Binder design against an Actinomadura luteofluorescens dehydrogenase

The target is the 3-hydroxyisobutyrate dehydrogenase-like beta-hydroxyacid dehydrogenase of Actinomadura luteofluorescens.

Target sequence: MIQQLSPAPVTVLGMGPMGRAIASAFLAAGHPTTVWNRTADKANELLARGAVWAGSPLAALDAGELVIVCVIDANAVDAIFDRALAESGRSRLPGTRLVNLTSEGPGRTRELAARADELGVLYLDGSIMTPAAAIGTEATRILYSGPVVLFDRHRHTPAALGGAAVHLGDDPGRAASFHIVHALEEAGVSPAVTQAAKNTVDAAVSAGHEGDSAARLAEFLGRGHTNRDPQAAG

Starting minibinder sequence: SKEKRKEVAEATDKLFPYLPDPGKFDEKAFDDAMNKQFKGFSPDDILDVFFLLLKKLQPYKGERGLPFPPLNN

The predicted pose of the binder on its target:
Amino acid sequence: MIQQLSPAPVTVLGMGPMGRAIASAFLAAGHPTTVWNRTADKANELLARGAVWAGSPLAALDAGELVIVCVIDANAVDAIFDRALAESGRSRLPGTRLVNLTSEGPGRTRELAARADELGVLYLDGSIMTPAAAIGTEATRILYSGPVVLFDRHRHTPAALGGAAVHLGDDPGRAASFHIVHALEEAGVSPAVTQAAKNTVDAAVSAGHEGDSAARLAEFLGRGHTNRDPQAAG
Amino acid sequence: SKEKRKEVAEATDKLFPYLPDPGKFDEKAFDDAMNKQFKGFSPDDILDVFFLLLKKLQPYKGERGLPFPPLNN
Repeated sequence: MIQQLSPAPVTVLGMGPMGRAIASAFLAAGHPTTVWNRTADKANELLARGAVWAGSPLAALDAGELVIVCVIDANAVDAIFDRALAESGRSRLPGTRLVNLTSEGPGRTRELAARADELGVLYLDGSIMTPAAAIGTEATRILYSGPVVLFDRHRHTPAALGGAAVHLGDDPGRAASFHIVHALEEAGVSPAVTQAAKNTVDAAVSAGHEGDSAARLAEFLGRGHTNRDPQAAG
Repeated sequence: SKEKRKEVAEATDKLFPYLPDPGKFDEKAFDDAMNKQFKGFSPDDILDVFFLLLKKLQPYKGERGLPFPPLNN
């Protein structure tokens, strides 16, 4: 049995309903928790519980051993990077270890991951499969994709969010892709819509994304019932 | 790129009207619209459209016939 460790310090950027649930779970688990949001008033309850306010995006990115981002969209993540770079006067943010839990599509996610790489930011993508109310409970489900070293090294910090965490490989868009298919299944709009999305994910995984023509994939999507899903049989 | 993001947003806007009322869902018409809008799109572009469609459906959460999982904010 290895020496017990104190909960690692963590930062949460974004104080929407999900971001607040995430920060609350870290506080409840005893992590020193720093928070930041574009507007400060949404963090007041967390500050009353001992969270520390970061004075700026750069300070937020520097505060925790792991930085969790859960904001409205990928443009908001870009804006955090832009403000941190402007504040620092530098072109890079080396040493930042970031887990992006912001909902986004896989294409846009891969663009963010590529930018993070250029900035020297270690970027792990996560898709939260369960509602904010589940965060901190055993019902939480989060899919991760990106550098397995970042996922494994910091596994104990996201564990405070509860439930199951699954790493889907080093492709930073993979978690977002599976999240979309799952969300379409849950929405129940049409089996045809869900199957089209499944076929698109399968084609990208099987053939290599950069090698496929968009015309071939659009045609494949129009025939979304030609690939039998083995899971549908069982 | 900005051009690709605009194309994705435009395809989303063209496809969204088919979805909010499940009682009026016309599968053939939606399929035809998808084939038209997705010409020239990569897999990432197509999946980004589906993500944006889900995001546009969020205000209808809990309305009759439209159960969906939440997306974070």

Every structure and binding outcome described here is a computational prediction, not a measurement.

The first candidate carries S42L, at a binder loop serine with no steady target contact. When this mutation enters the starting design, our initial baseline, predicted binding declines sharply. The variant cannot be placed reliably on the target. The contacts do not explain this, though the loop may need a small or polar residue to hold its shape.

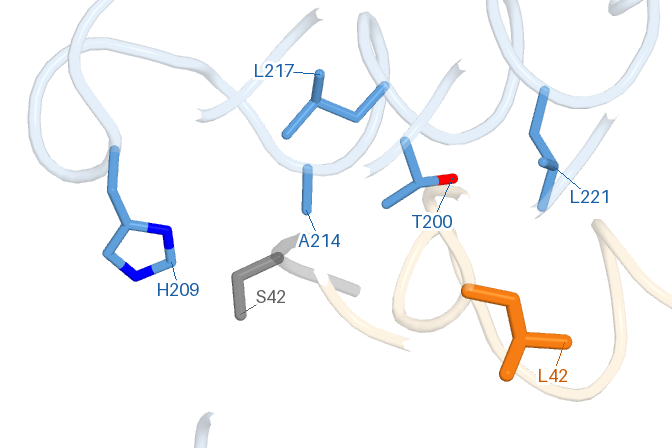
S42L laid onto the earlier design's pose, with the old side chain gray, the new one orange, and target residues including Thr200, His209 and Leu217 blue. Throughout, dashed lines are the polar contacts of just the one model drawn; some don't hold up in repeat predictions, and the text doesn't count them.

The next candidate combines L47W and L54E in the binder's third helix. Leu47 rests against the target's Pro106, Ser177, Thr200 and Val201, and Leu54 against its Ala183 and Leu184. With both mutations, computed binding comes out far weaker than for the baseline. No dependable pose emerges. Tryptophan may be too bulky, or glutamate may bring charge onto a nonpolar patch; either could suffice.

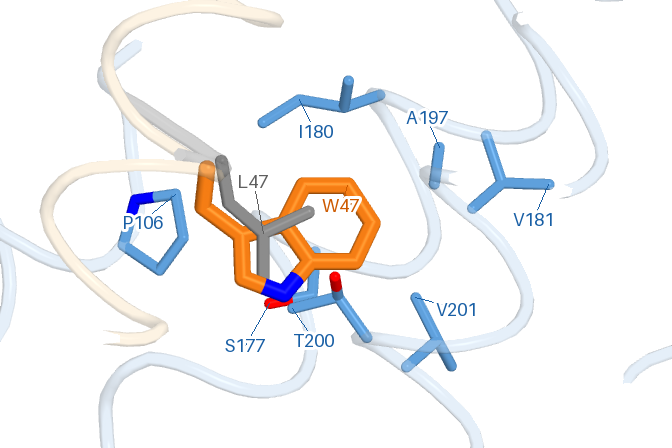
L47W among target residues including Pro106, Ser177, Thr200 and Val201.

N72M changes a residue in the binder's tail whose backbone hydrogen-bonds to the target's Ser103. In the predictions, this variant looks like neither a better nor a worse binder than the baseline. The methionine lies against the target's Met18 and the hydrogen bond disappears, possibly an even trade. Asn72 stays.

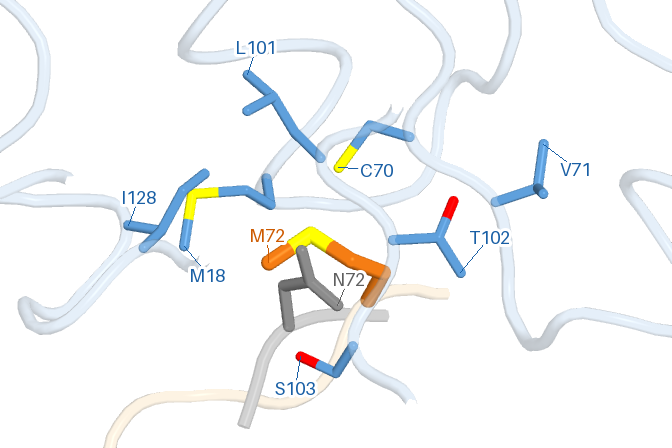
N72M with target residues including Met18, Ser103 and Ile128.

R5Y replaces an arginine in the binder's first helix that sits near the like charge of the target's Arg108. The mutation is worth a look because it hardly moves predicted binding. Tyrosine packs against Arg108, and binder Asn72 gains a hydrogen bond to the backbone of target Ile128. The original repulsion may cost little, and the mutation is not kept.

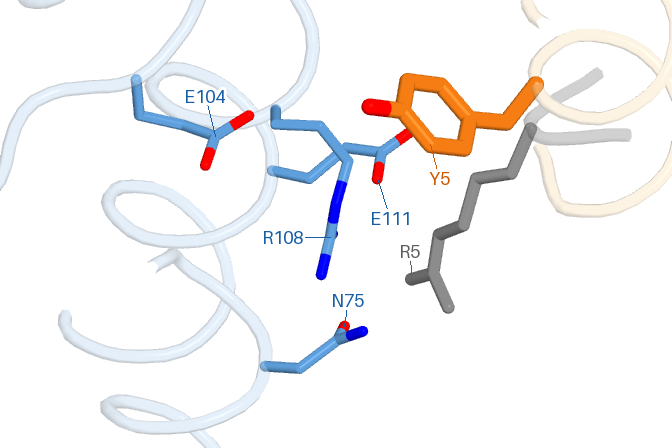
R5Y beside the target's Asn75, Glu104, Arg108 and Glu111.

F50Y and L71T come together. The binder's Phe50, in the third helix, contacts the target's Leu184, Val193 and Ala197, while Leu71 in its tail grazes target Ser103 and His179. The pair leaves modelled binding essentially unchanged and is set aside. Tyr50 keeps the same partners, suggesting that either ring fits. Thr71 only brushes Ser103, and binder Asn73 gains a hydrogen bond to the backbone of target Ile72.

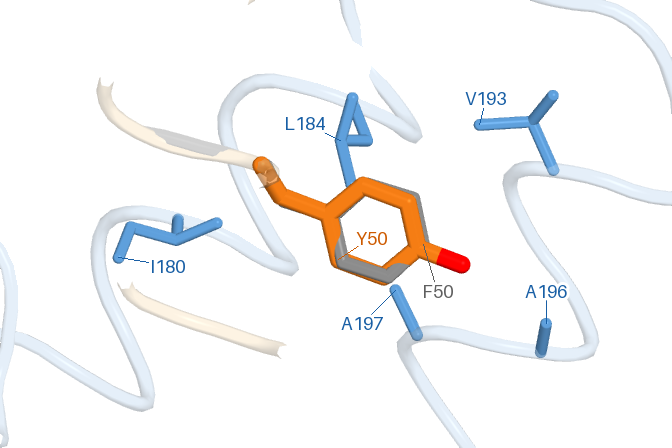
F50Y with target residues including Leu184, Val193 and Ala197.

F38A removes a ring in the binder's second helix that has no lasting contact with the target. When it is introduced into the baseline, predicted binding holds steady. Alanine makes no lasting contact either, but the pose shifts: binder Phe25 reaches target Val193, and binder Arg5 packs against target Arg108 without the close approach of charges. The ring seems dispensable for binding, though the baseline retains it.

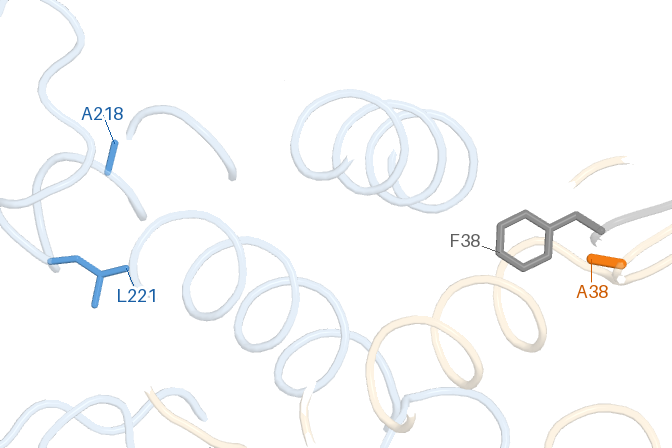
F38A with the target's Ala218 and Leu221.

F30H, also in the second helix, alters a ring that leans on the target's Val193. With histidine there, binding is predicted to be much weaker than for the baseline. The model finds no convincing placement for the binder. A smaller, more polar ring probably serves this hydrophobic contact poorly, and it might also unsettle the binder's fold.

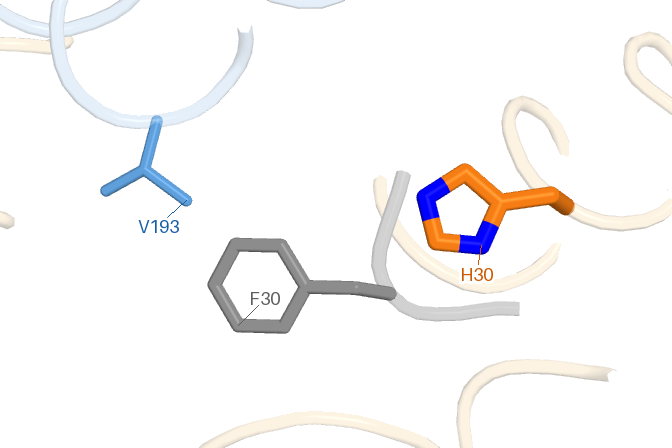
F30H laid onto the earlier design's pose, beside the target's Val193.

Another candidate pairs F50V with P67D. Binder Phe50 covers the target's Leu184, Val193 and Ala197, and Pro67, in the binder's tail, skims target Glu186, Ala187 and Gly188. The modelled variant looks like a far worse binder than the baseline. Val50 touches target Ile180, Leu184 and Val193 but loses Ala197, while Asp67 stays loosely beside Glu186 and Ala187. Reduced hydrophobic coverage, a floppier tail or repulsion from Glu186 could each contribute.

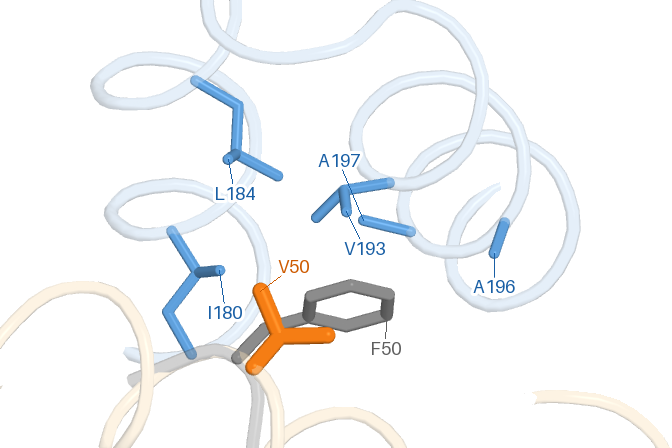
F50V among the target's Ile180, Leu184, Val193, Ala196 and Ala197.

R5K and D44S alter two charged binder residues. Arg5 lies near the target's Arg108, while Asp44, in the third helix, rests on target Gly107 and forms a salt bridge with Arg110. The pair deserves attention because it severely impairs predicted binding. Lys5 remains near Arg108 and adds a salt bridge to target Glu111, whereas Ser44 offers Arg110 only a hydrogen bond. Losing the aspartate's charge is the likelier cause, although neither mutation is tested alone.

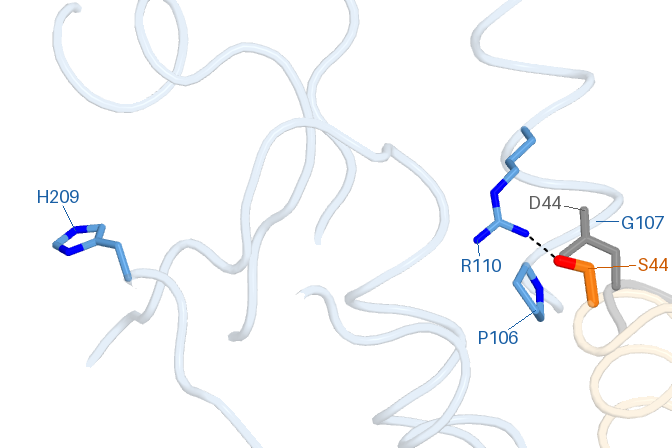
D44S with the target's Pro106, Gly107, Arg110 and His209.

M34R and G62N follow, still on the starting design. Met34, in the binder's second helix, contacts the target's Ala196, and Gly62, in its third, has no regular target partner. Together the mutations strengthen predicted binding, and both enter the baseline. Arg34 still meets Ala196, plausibly through its hydrocarbon stem, and Asn62 hydrogen-bonds to the backbone of target Ala187. Binder Phe25 also gains packing against target Ala192 and Val193, and binder Asn72 bonds to the backbone of target Ile128. These additions may explain the gain, but the credit cannot be divided between the mutations.

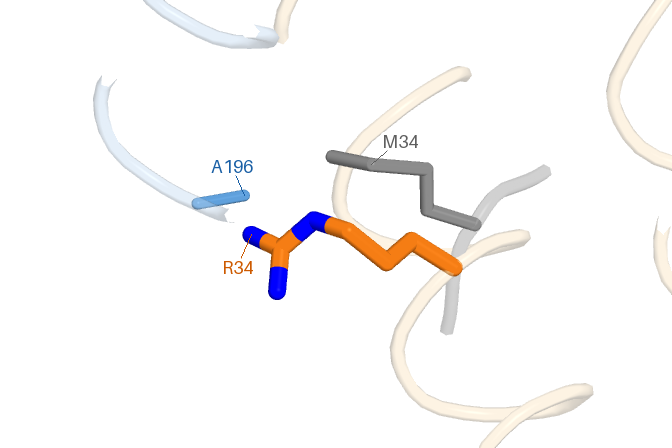
M34R beside the target's Ala196.

L71A shortens a binder tail residue that only grazes the target's Ser103. When it is added to the new baseline, computed binding stays about level. Ala71 lightly touches target Met18; elsewhere, binder Leu54 gains target Ile180 and binder Pro43 loses target Ala204. As the earlier threonine suggests, this side chain seems to matter little. The mutation is not carried forward.

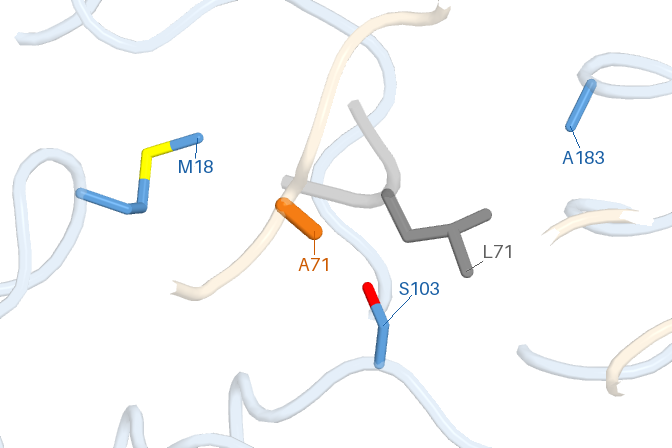
L71A with the target's Met18, Ser103 and Ala183.

K61R exchanges a lysine in the binder's third helix that has no steady hold on the target. With arginine, predicted binding comes out stronger than for the baseline, and the mutation is kept. Arg61 hydrogen-bonds to the backbone of target Ala187, probably helped by the reach of its guanidinium group, a good donor for backbone carbonyls. Binder Leu54 also picks up target Ile180. The gain comes despite losing the salt bridge from binder Lys55 to target Asp73 and the bond from binder Asn72 to target Ile128.

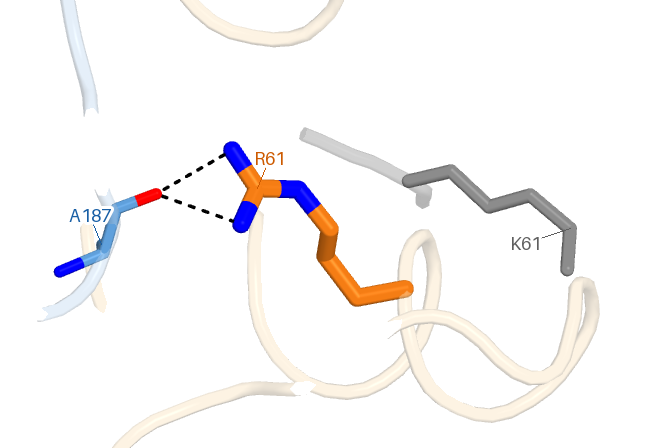
K61R beside the target's Ala187.

S1V and E27I are tried together. The binder's Ser1 brushes target Glu111, and its Glu27, in the second helix, lies against target Ala192. This variant looks like a much poorer binder than the baseline in the predictions. Val1 has no stable contact, and Ile27 still meets Ala192, but binder Phe25 loses its own contact with that alanine. The branched isoleucine may disturb nearby packing, though the contacts hardly account for so large a drop.

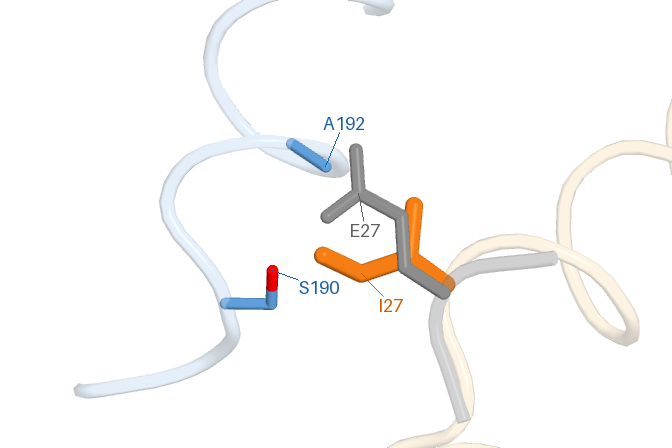
E27I with the target's Ser190 and Ala192.

The next candidate combines E10K and F51Y. Glu10, in the binder's first helix, has no consistent target contact, while Phe51, in its third, sits against the target's Ser103, Glu104, Gly105 and Ile180. The combination is of interest because it impairs modelled binding. Tyr51 keeps those partners and adds a hydrogen bond to the Ser103 backbone, but binder Leu54 loses Ile180. Lys10 has no steady partner, although its reversed charge could act indirectly. This candidate alone cannot show which mutation is responsible, and the baseline stands.

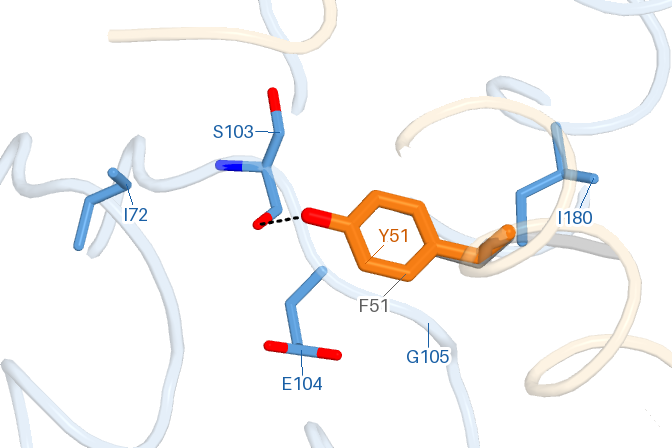
F51Y among the target's Ile72, Ser103, Glu104, Gly105 and Ile180.

L54D replaces the binder leucine that now contacts the target's Ile180, Ala183 and Leu184. The mutation greatly weakens predicted binding. Aspartate makes only glancing contact with target Ala183, Leu184 and Ala187, and the tail's contacts rearrange, with binder Pro69 losing target Glu186 and Ala187 and binder Pro70 losing target Pro131. A short, charged side chain probably cannot cover this nonpolar patch, which also fits the earlier candidate containing L54E.

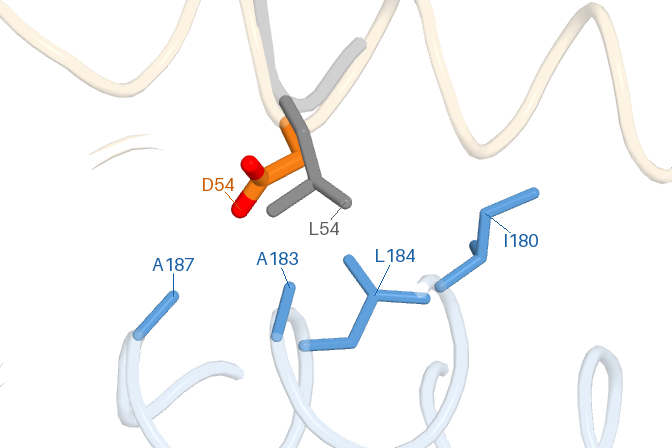
L54D with the target's Ile180, Ala183, Leu184 and Ala187.

F51Y appears again, now with P59A. Binder Phe51 contacts target Ser103 through Gly105 and Ile180, while Pro59, in the same binder helix, has no steady target partner. When the pair is introduced into the baseline, predicted binding improves, and both are kept. Tyr51 retains the ring's packing and hydrogen-bonds to both the backbone and side chain of Ser103, and binder Leu19 gains contact with target Val193. Ala59 makes no steady contact, but removing a proline may make the helix more regular. Since F51Y occurs in both a weaker and a stronger candidate, the accompanying mutation appears to matter, and tyrosine's own contribution remains uncertain.

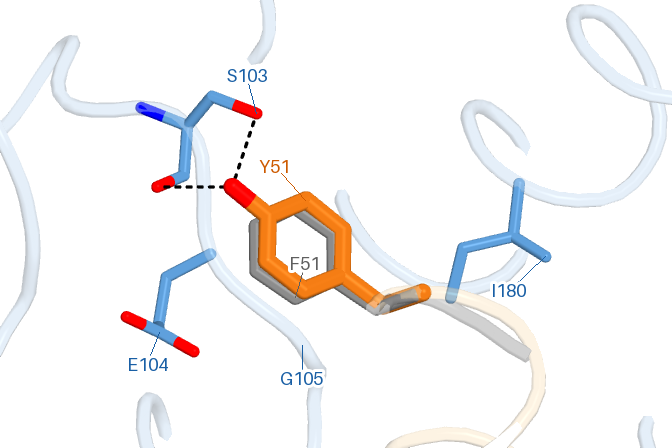
F51Y with the target's Ser103, Glu104, Gly105 and Ile180.

The best design overall carries M34R, F51Y, P59A, K61R and G62N. It is predicted to bind far better than the starting design, with a confidently modelled interface.

Final sequence: SKEKRKEVAEATDKLFPYLPDPGKFDEKAFDDARNKQFKGFSPDDILDVFYLLLKKLQAYRNERGLPFPPLNN

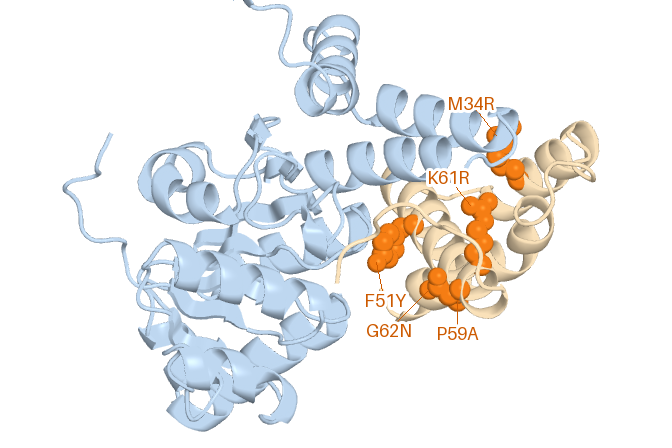
The whole final complex, with the target pale blue, the binder pale orange and the side chains that differ from the start shown as orange spheres.

The predictions favor a binder that lays a hydrophobic face along the target's helical surface from Ile180 to Val201. The binder's Leu47, Phe50 and Leu54 form its center, supported by Leu19, Phe25, Phe30 and Ile46. Leucine suits positions 47 and 54, phenylalanine suits 30, and either phenylalanine or tyrosine appears acceptable at 50. Position 51 presents an aromatic ring to the target's Ser103 loop, with tyrosine favored in the company of Ala59.

Around that face, the favored design makes polar contacts. Binder Asp44 pairs with target Arg110, and binder Asp48, never varied, hydrogen-bonds to the backbone of target Gly107 and Arg108. Arginine at binder position 61, reaching the backbone of target Ala187, is the only improvement isolated to one mutation; Arg34 and Asn62 are supported as a pair. Binder positions 5, 38, 71 and 72 each tolerate a substitution without clear gain.

The predictions disfavor an acid at binder position 54, histidine at 30 and leucine at 42. Tryptophan at 47, valine at 50, serine at 44, isoleucine at 27 and lysine at 10 also warrant caution, though each is seen only alongside another mutation that may share the blame.